Target: 7,8-dihydroneopterin aldolase, from Pseudomonadota.

Target sequence: MTLKNVLKLNSLRSETDLINKKSGYDLIFLNDFTLQANVGVYKHEKEKSQPIKINVVAKVRNPKKINDNNLQSVVCYNQISKKIKKIIKSGHTILLEKLAEKIFQECFKNKRIETMKIRLEKPEAIEGAAGAGIEVERSRIEK

Starting antibody Fv, with the heavy and light chains each numbered sequentially: VH: EVQLVESGGGLVQPGGSLRLSCAASEFTFRFAIISWVRQAPGKGLEWVSVIYYLGKTNYADSVKGRFTISRDNSKNTLYLQMNSLRAEDTGVYYCARTVTPERVYWGQGTLVTVSS VL: DIQMTQSPSSLSASVGDRVTITCQASQDIDSYLNWYQQKPGKAPKLLIFDASSLQTGVPSRFSASGSGTDFTFTISSLQPEDIATYYCHQYDEDSETFGQGTRLEIK

Predicted complex (target, then binder):
Amino acid sequence: MTLKNVLKLNSLRSETDLINKKSGYDLIFLNDFTLQANVGVYKHEKEKSQPIKINVVAKVRNPKKINDNNLQSVVCYNQISKKIKKIIKSGHTILLEKLAEKIFQECFKNKRIETMKIRLEKPEAIEGAAGAGIEVERSRIEK
Amino acid sequence: EVQLVESGGGLVQPGGSLRLSCAASEFTFRFAIISWVRQAPGKGLEWVSVIYYLGKTNYADSVKGRFTISRDNSKNTLYLQMNSLRAEDTGVYYCARTVTPERVYWGQGTLVTVSS
Amino acid sequence: DIQMTQSPSSLSASVGDRVTITCQASQDIDSYLNWYQQKPGKAPKLLIFDASSLQTGVPSRFSASGSGTDFTFTISSLQPEDIATYYCHQYDEDSETFGQGTRLEIK
């Protein structure tokens, strides 16, 4: 029980706690990536797209040697952004939790992504609120 | 410790069908990438198929349209349905599960022989 | 699809020799490459992952290097228990490819 709590969230609690230890991991991110998406349970959400604001932080194994020719050799935010675009373009998703799980599936095909945190927000869903949504974190070593 | 056990191999005529199973003891890694890999007698390893967390799949060109990978999460079991079998499908079939680049689990293999 | 060309197909060497096996990818695969050892009747055993990282419990006489398209696997001093077939293995997100293998024998 205590071991799960230590492994699950505290190691990735804050981006300022980023530790590129001898293990060779980097954190990469997408901030405020906004796309038009058909998401939600209500009729108007099914019939009309709405903005979804997406924030991603991924813990990624990097190569040991820094090399300009290997810029494509690391997990890059362009790859993640393209996967997210493809998922959103593919059709309607009822729940933000389900949308997050689809993003995890495609991104975890890359075996160097160890852990990923995704925040999905509907900026227009609640009048008076700047946004409402979920934040989900998954690790490929999660049991 | 994870143990993978393949079963369902045997002798089958060309054009026939066979279903392989791969059972795992206490395998709980949610996002593991699960694959079938085969090896013809005296030949090298050949990747066959993969299945991901939400059930998305892919296949080698040599088996596409004839083989179907699937799983039953309640039984922690992976399947490979093989249809329209050919002589070149003969070999040992391994299941493999990858959690991280260094954490890869292999079964012992099950033999499939396609012969008249 | 990515093709992996492994060389040589077979190799005879004496105990204590330095053994080198190469693998070439048809396109840039970064360092998404493994080296496997397989003995007759057994499942493959992972020796090297991420092109150069040694798996836990694998003797230090095994090493590997490379990135992009050209990869090298080395046994610094061949031992009798190293007799096996060796495979390079690339892992793309959607598919995987093995080299054709190198059968290693003792003279």
């Amino acid at each position: 029980m205590t071991l799960k709590n230590v492994l699950k969230l505290n190691s990735l609690r804050s981006e300022t706690d980023l530790i590129n230890k001898k293990s060779g991991y980097d954190l990469i991110f997408l901030n405020d990536f906004t796309l038009q998406a058909n998401v939600g349970v209500y009729k108007h959400e099914k019939e009309k797209s709405q903005p979804i604001k997406i924030n991603v932080v991924a813990k990624v194994r990097n190569p040991k040697k820094i090399n300009d020719n290997n810029l494509q050799s690391v997990v890059c935010y362009n790859q993640i952004s393209k996967k997210i675009k493809k998922i959103i373009k593919s059709g309607h998703t009822i729940l933000l939790e389900k949308l997050a799980e689809k993003i995890f599936q495609e991104c975890f095909k890359n075996k160097r992504i160890e852990t990923m945190k995704i925040r999905l927000e509907k900026p227009e869903a609640i009048e008076g609120a700047a946004g409402a949504g979920i934040e989900v974190e998954r690790s490929r070593i999660e049991k | 410790e994870v143990q993978l056990v393949e079963s369902g191999g045997g002798l089958v005529q060309p054009g026939g069908s066979l279903r392989l199973s791969c059972a795992a003891s206490e395998f709980t890694f949610r996002f593991a990438i699960i694959s079938w890999v085969r090896q013809a007698p005296g030949k090298g390893l050949e990747w066959v198929s993969v299945i991901y967390y939400l059930g998305k799949t892919n296949y080698a060109d040599s088996v596409k349209g004839r083989f179907t990978i699937s799983r039953d999460n309640s039984k922690n079991t992976l399947y490979l349905q093989m249809n329209s079998l050919r002589a070149e499908d003969t070999g040992v079939y391994y299941c493999a599960r990858t959690v991280t680049p260094e954490r890869v689990y292999w079964g012992q293999g099950t033999l499939v022989t396609v012969s008249s | 699809d990515i093709q992996m060309t492994q060389s040589p197909s077979s190799l005879s060497a004496s105990v204590g020799d330095r053994v080198t096996i190469t693998c070439q990818a048809s396109q840039d695969i970064d360092s998404y490459l493994n080296w496997y050892q397989q003995k007759p009747g057994k499942a493959p055993k992972l020796l090297i992952f991420d092109a150069s990282s040694l798996q836990t419990g694998v003797p230090s006489r095994f090493s590997a290097s490379g990135s992009g398209t050209d990869f090298t696997f080395t046994i610094s001093s061949l031992q009798p228990e190293d007799i096996a077939t060796y495979y390079c293995h690339q892992y793309d997100e959607d598919s995987e490819t093995f080299g054709q293998g190198t059968r290693l024998e003792i003279k």

Every structure and binding effect here is a computational prediction, not a measurement.

## Design 1: heavy Tyr52Trp

Consider heavy Tyr52Trp in CDR-H2. Relative to the parent sequence, the predicted affinity for the target is lowered. The tyrosine lies against the target's helical residues Gln105 and Lys109. The variant cannot be placed reliably, so its contacts are unknown, but the larger indole may fit poorly against this helix.

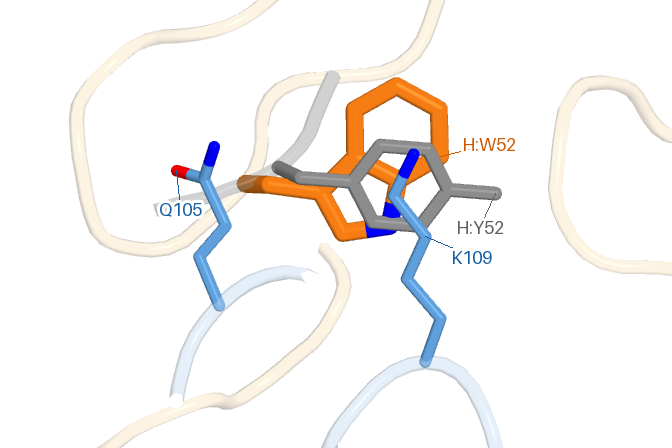
Heavy Tyr52Trp near target Gln105 and Lys109, with the old side chain gray, the new one orange and target residues blue. In every panel, a dashed line is a polar contact in that particular model; only those that persist from model to model count as bonds in the text.

## Design 2: heavy Thr28Ser

So, the heavy Thr28Ser variant versus the parent sequence: the variant is predicted to bind far more weakly. This CDR-H1 threonine only grazes target Glu142 and Lys143, and the serine variant has no dependable pose. Such light contact does not explain the loss; the branched side chain may help shape the loop.

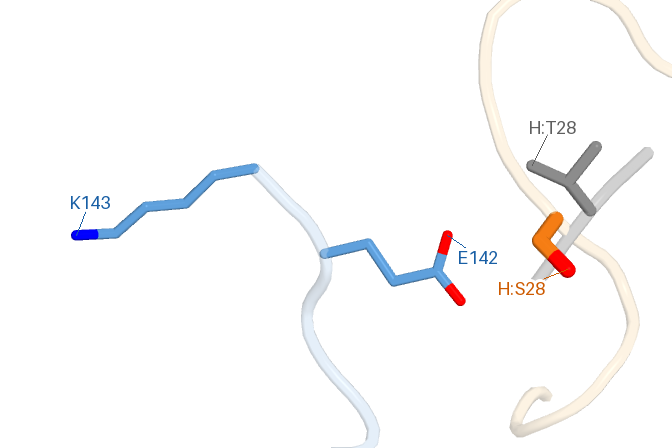
Heavy Thr28Ser with target Glu142 and Lys143.

## Design 3: light Glu93Leu

The light Glu93Leu variant's modelled binding falls far short of the parent sequence's. In CDR-L3, the glutamate forms a salt bridge with target Lys83 and rests against Lys109 and Asn110. No trustworthy pose emerges with leucine, which cannot pair with a charge and probably suits this polar, lysine-rich patch badly.

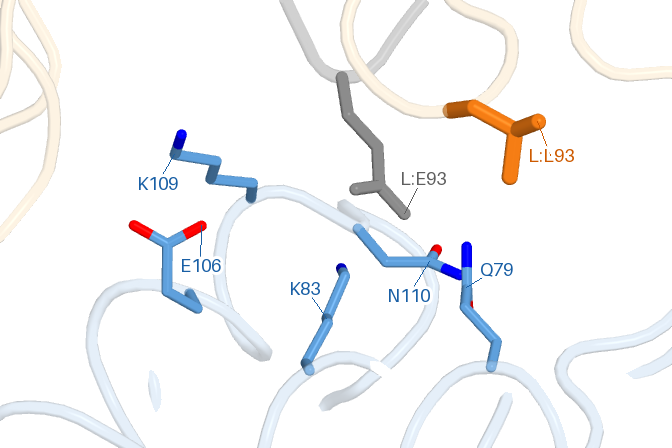
Light Glu93Leu laid onto the parent pose, with target Gln79, Lys83, Glu106, Lys109 and Asn110.

## Design 4: heavy Phe31Ile

The heavy Phe31Ile variant's engagement with the target is predicted to fade. The CDR-H1 phenylalanine sits against target Phe108 and the stretch of Arg138, Ser139 and Arg140. The variant's placement is uncertain, but a shorter, branched side chain plausibly cannot cover the surface that a flat ring does.

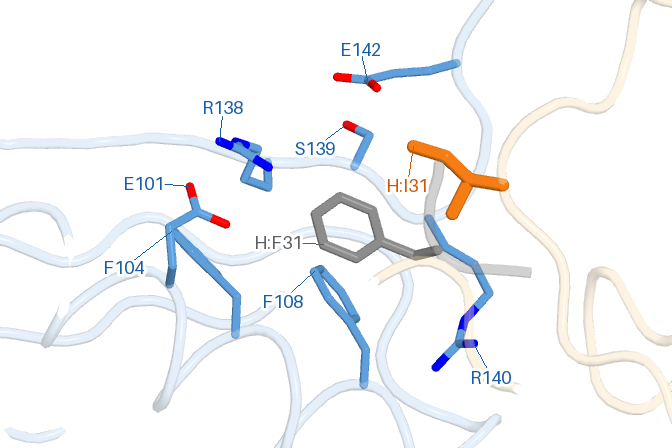
Heavy Phe31Ile among target residues including Phe108, Arg138, Ser139 and Arg140.

## Design 5: heavy Thr28Arg

In the heavy Thr28Arg variant, predicted recognition of the target is far poorer than in the parent sequence. The threonine's faint contact with target Glu142 and Lys143 gives way to a complex that cannot be modelled with confidence. Since both small serine and long, charged arginine fare badly, threonine's own shape may be what this loop needs.

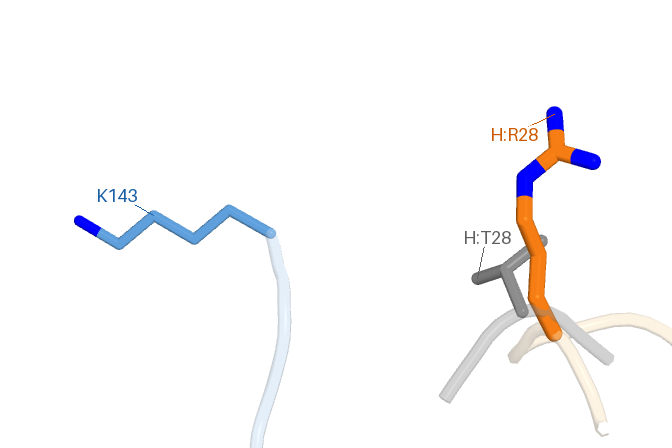
Heavy Thr28Arg with target Lys143.

## Design 6: heavy Pro101Arg

The entry for heavy Pro101Arg lists its computed effect on binding as strongly unfavorable. The CDR-H3 proline nestles against target Lys111, while the arginine variant yields no reliable pose. The change may both loosen the loop and bring a positive charge too near target Lys111 and Arg61.

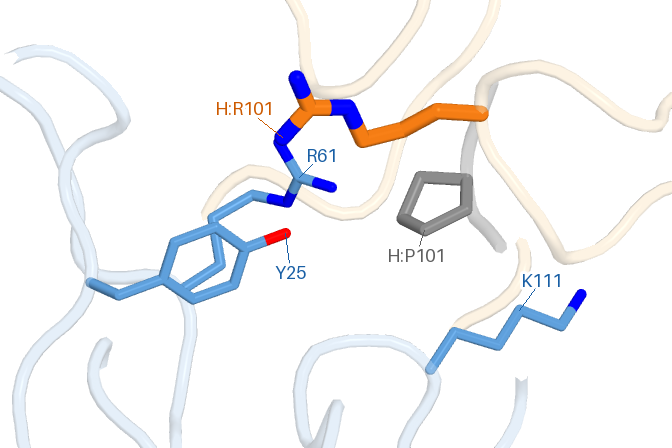
Heavy Pro101Arg laid onto the parent pose, with target Tyr25, Arg61 and Lys111.

## Design 7: heavy Lys56Glu

Consider heavy Lys56Glu in CDR-H2. Relative to the parent sequence, predicted affinity is raised. The lysine pairs with target Glu106 but sits near the like charge of Lys109. Glutamate reverses this arrangement, bridging to Lys109 while lying near Glu106, and adds a hydrogen bond to target Gln105. That bond, or a better pairing with Lys109, may tip the balance.

Elsewhere, light Asp30 meets target Gln72, while hydrogen bonds from heavy Val99 to target Arg140 and from light Ser31 to target Arg112 disappear. The change is carried forward into the parent sequence.

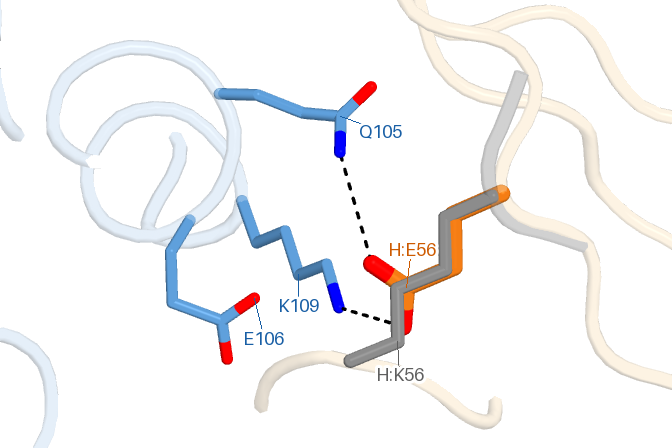
Heavy Lys56Glu with target Gln105, Glu106 and Lys109.

## Design 8: heavy Thr98Asp

So, the heavy Thr98Asp variant versus the parent sequence: the variant is expected to bind far more weakly. The CDR-H3 threonine touches target Lys111; aspartate keeps that contact and adds a salt bridge. However, heavy Phe29 leaves target Ile141 and Lys143, and heavy Arg30 loses its backbone hydrogen bond with target Glu142. The new ion pair apparently cannot make up for a weaker hold on the target's C-terminal tail.

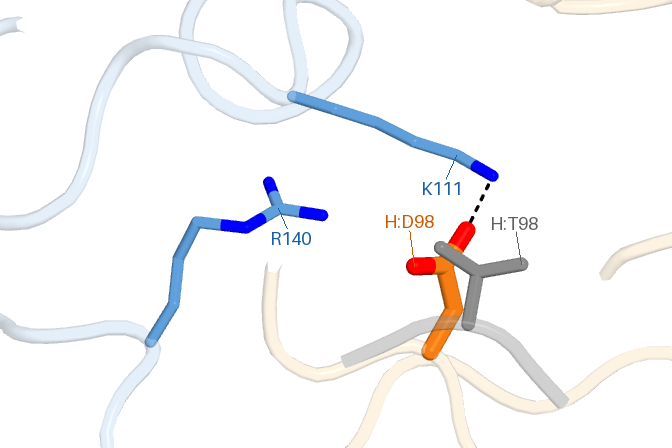
Heavy Thr98Asp with target Lys111 and Arg140.

## Design 9: heavy Ile33Gln

The heavy Ile33Gln variant's predicted binding underperforms the parent sequence by a wide margin. The CDR-H1 isoleucine leans on target Lys111, whereas glutamine only brushes Phe108, Lys111 and Arg140, and the pose shifts. Light Ser31 and Asp50 gain polar contacts with target Arg112, as does light Glu93 with target Gln79, but heavy Phe29 and Arg30 lose contacts with the tail. Nonpolar packing at heavy position 33 may help keep CDR-H1 seated.

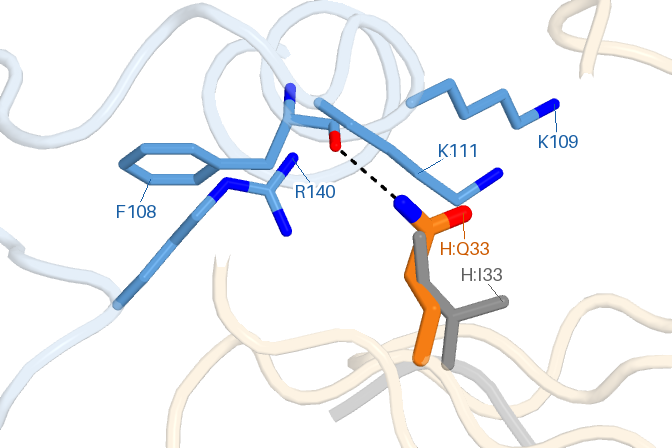
Heavy Ile33Gln with target Phe108, Lys109, Lys111 and Arg140.

## Design 10: light Ile29Gly

The light Ile29Gly variant's engagement with the target is predicted to intensify. Neither residue makes lasting contact with the target, so the effect is probably indirect, perhaps through a more flexible CDR-L1. Light Ser52 and Ser53 gain hydrogen bonds to target Lys64. Heavy Phe31 picks up target Phe104 while leaving Ser139 and Glu142, and heavy Tyr53 loses a hydrogen bond to the backbone of target Glu101. The change joins heavy Lys56Glu in the parent sequence.

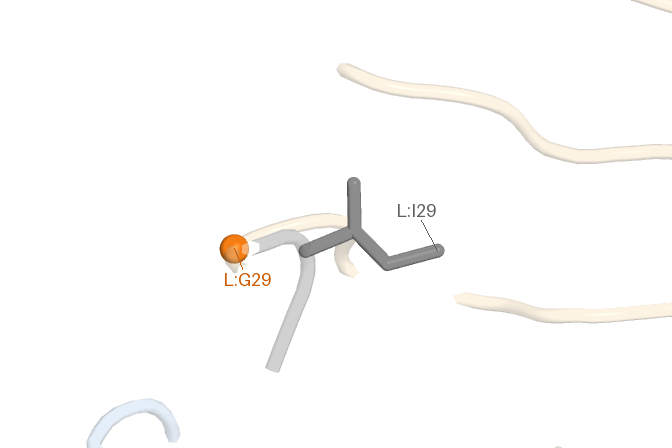
Light Ile29Gly, with no target residue close enough to draw.

## Design 11: heavy Ile33Gln

With heavy Ile33Gln made on the updated parent sequence, predicted recognition of the target is far poorer than in that parent. This time glutamine replaces isoleucine's packing against target Lys111 with a hydrogen bond to it. Heavy Phe29 nevertheless loses target Lys143, heavy Arg30 loses its backbone bond to target Glu142, and light Ser53 releases target Lys64. In both backgrounds, a polar residue here seems to unsettle the grip on the tail.

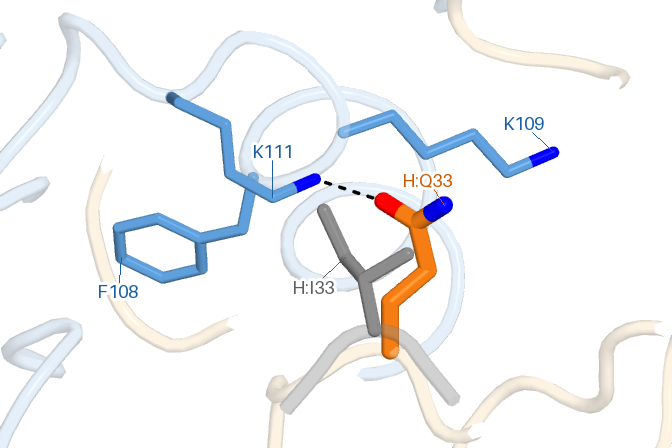
Heavy Ile33Gln with target Phe108, Lys109 and Lys111.

## Design 12: heavy Gly55Asp

The entry for heavy Gly55Asp lists its predicted effect on binding as unfavorable. This CDR-H2 position has no stable target contact before or after, yet the pose moves. Heavy Ile33 reaches target Arg140 and heavy Tyr53 reaches target Phe104 and Phe108, while heavy Phe29 comes away from target Ile141 and Lys143. Glycine may allow a turn that aspartate distorts.

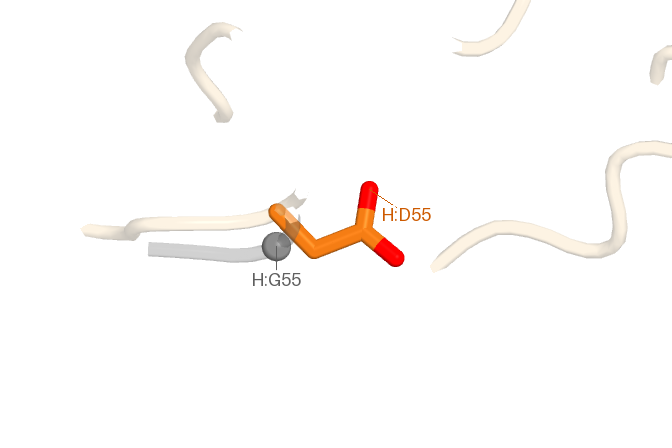
Heavy Gly55Asp, with the parent binder laid onto the new pose and no target residue close enough to draw.

## Design 13: heavy Glu102Tyr

Consider heavy Glu102Tyr in CDR-H3. Relative to the parent sequence, modelled affinity is lowered. Glutamate forms a salt bridge with target Arg61; tyrosine instead lies against that arginine and hydrogen-bonds to target Tyr25 and Glu114. Heavy Tyr53 and Glu56 gain contacts with target Gln105, and light Ser52 loses its bond to target Lys64. The charge pair appears to be worth more than the neutral contacts replacing it.

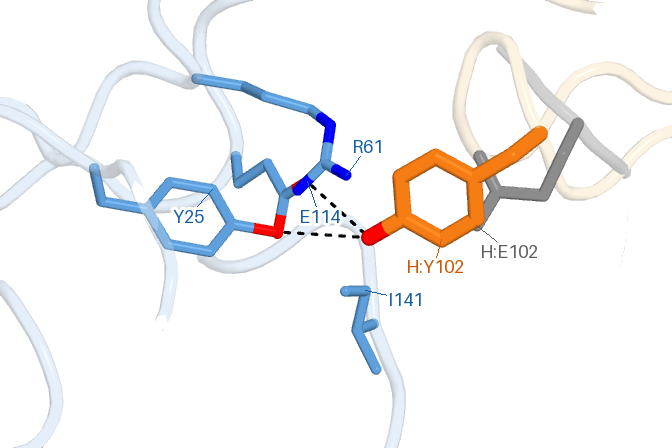
Heavy Glu102Tyr with target Tyr25, Arg61, Glu114 and Ile141.

## Design 14: heavy Ile34Glu

So, the heavy Ile34Glu variant versus the parent sequence: the variant is predicted to bind more tightly. Neither side chain at this CDR-H1 position steadily touches the target. Heavy Phe31 regains target Glu142, and heavy Tyr53 packs against and hydrogen-bonds to target Glu101, though light Ser52 loses its bond to target Lys64. A small adjustment of the heavy loops could be responsible, but the contacts do not show why glutamate would cause it. The change enters the parent sequence.

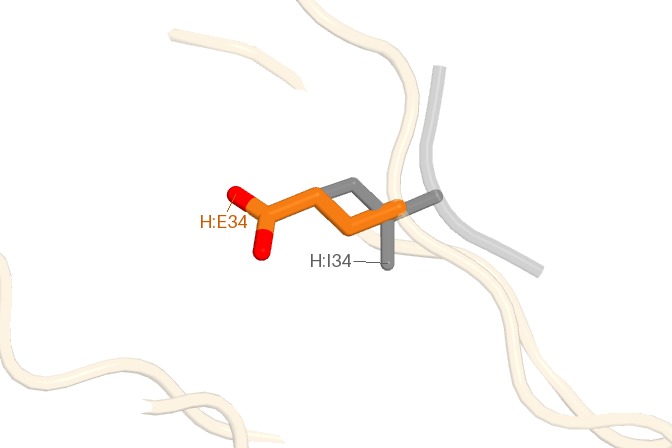
Heavy Ile34Glu, with no target residue close enough to draw.

## Design 15: heavy Arg103His

The heavy Arg103His variant's predicted binding roughly parallels that of the parent sequence. The CDR-H3 arginine only skims target Ile141, and histidine makes no persistent contact, so little seems to be at stake. The parent sequence keeps arginine.

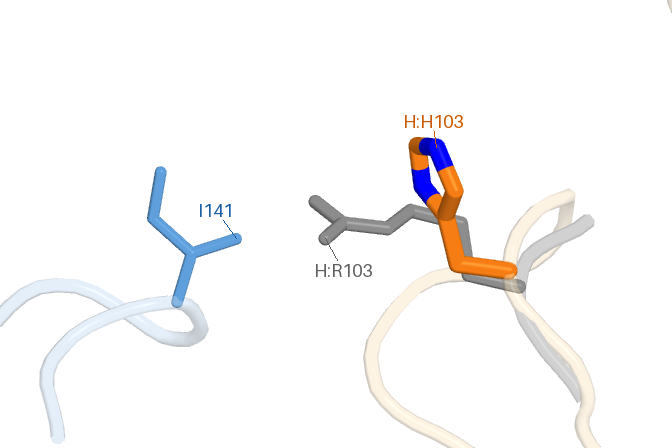
Heavy Arg103His with target Ile141.

## The best design and what the predictions favor

The best design is design 14, which combines heavy Lys56Glu, light Ile29Gly and heavy Ile34Glu. Its interface is modelled with confidence, and its predicted binding is far better than that of the starting antibody.

Final sequence: VH: EVQLVESGGGLVQPGGSLRLSCAASEFTFRFAIESWVRQAPGKGLEWVSVIYYLGETNYADSVKGRFTISRDNSKNTLYLQMNSLRAEDTGVYYCARTVTPERVYWGQGTLVTVSS VL: DIQMTQSPSSLSASVGDRVTITCQASQDGDSYLNWYQQKPGKAPKLLIFDASSLQTGVPSRFSASGSGTDFTFTISSLQPEDIATYYCHQYDEDSETFGQGTRLEIK

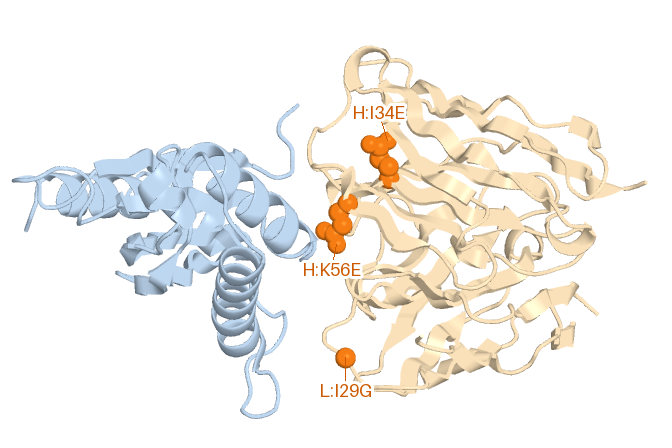
The whole final complex, with the target pale blue, the binder pale orange and the side chains that differ from the start as orange spheres.

The predictions favor acidic side chains at particular places on this largely basic surface: heavy Glu56 against target Lys109, heavy Glu102 against target Arg61, and light Glu93 against target Lys83. Between them, they favor close packing. Heavy Phe31 offers an aromatic ring to target Phe104, Phe108 and Arg140, and heavy Tyr52 lies along the helix at target Gln105 and Lys109. Target Lys111 is best surrounded by uncharged residues, namely heavy Ile33, Thr98 and Pro101, with light Tyr32 and Tyr91 alongside.

They also favor keeping heavy Phe29 and Arg30 on the target's tail, from Ile141 to Lys143, since several weaker designs give up contacts there. Positions with little or no contact matter too: heavy Thr28 and Gly55 are best left alone, while light Gly29 and heavy Glu34 seem to help indirectly. The changes to avoid are a larger ring at heavy 52, isoleucine in place of the ring at heavy 31, glutamine at heavy 33, a charge at heavy 98 or 101, and loss of the acid at heavy 102 or light 93. A new salt bridge or hydrogen bond is not expected to help if it loosens the hold on the tail.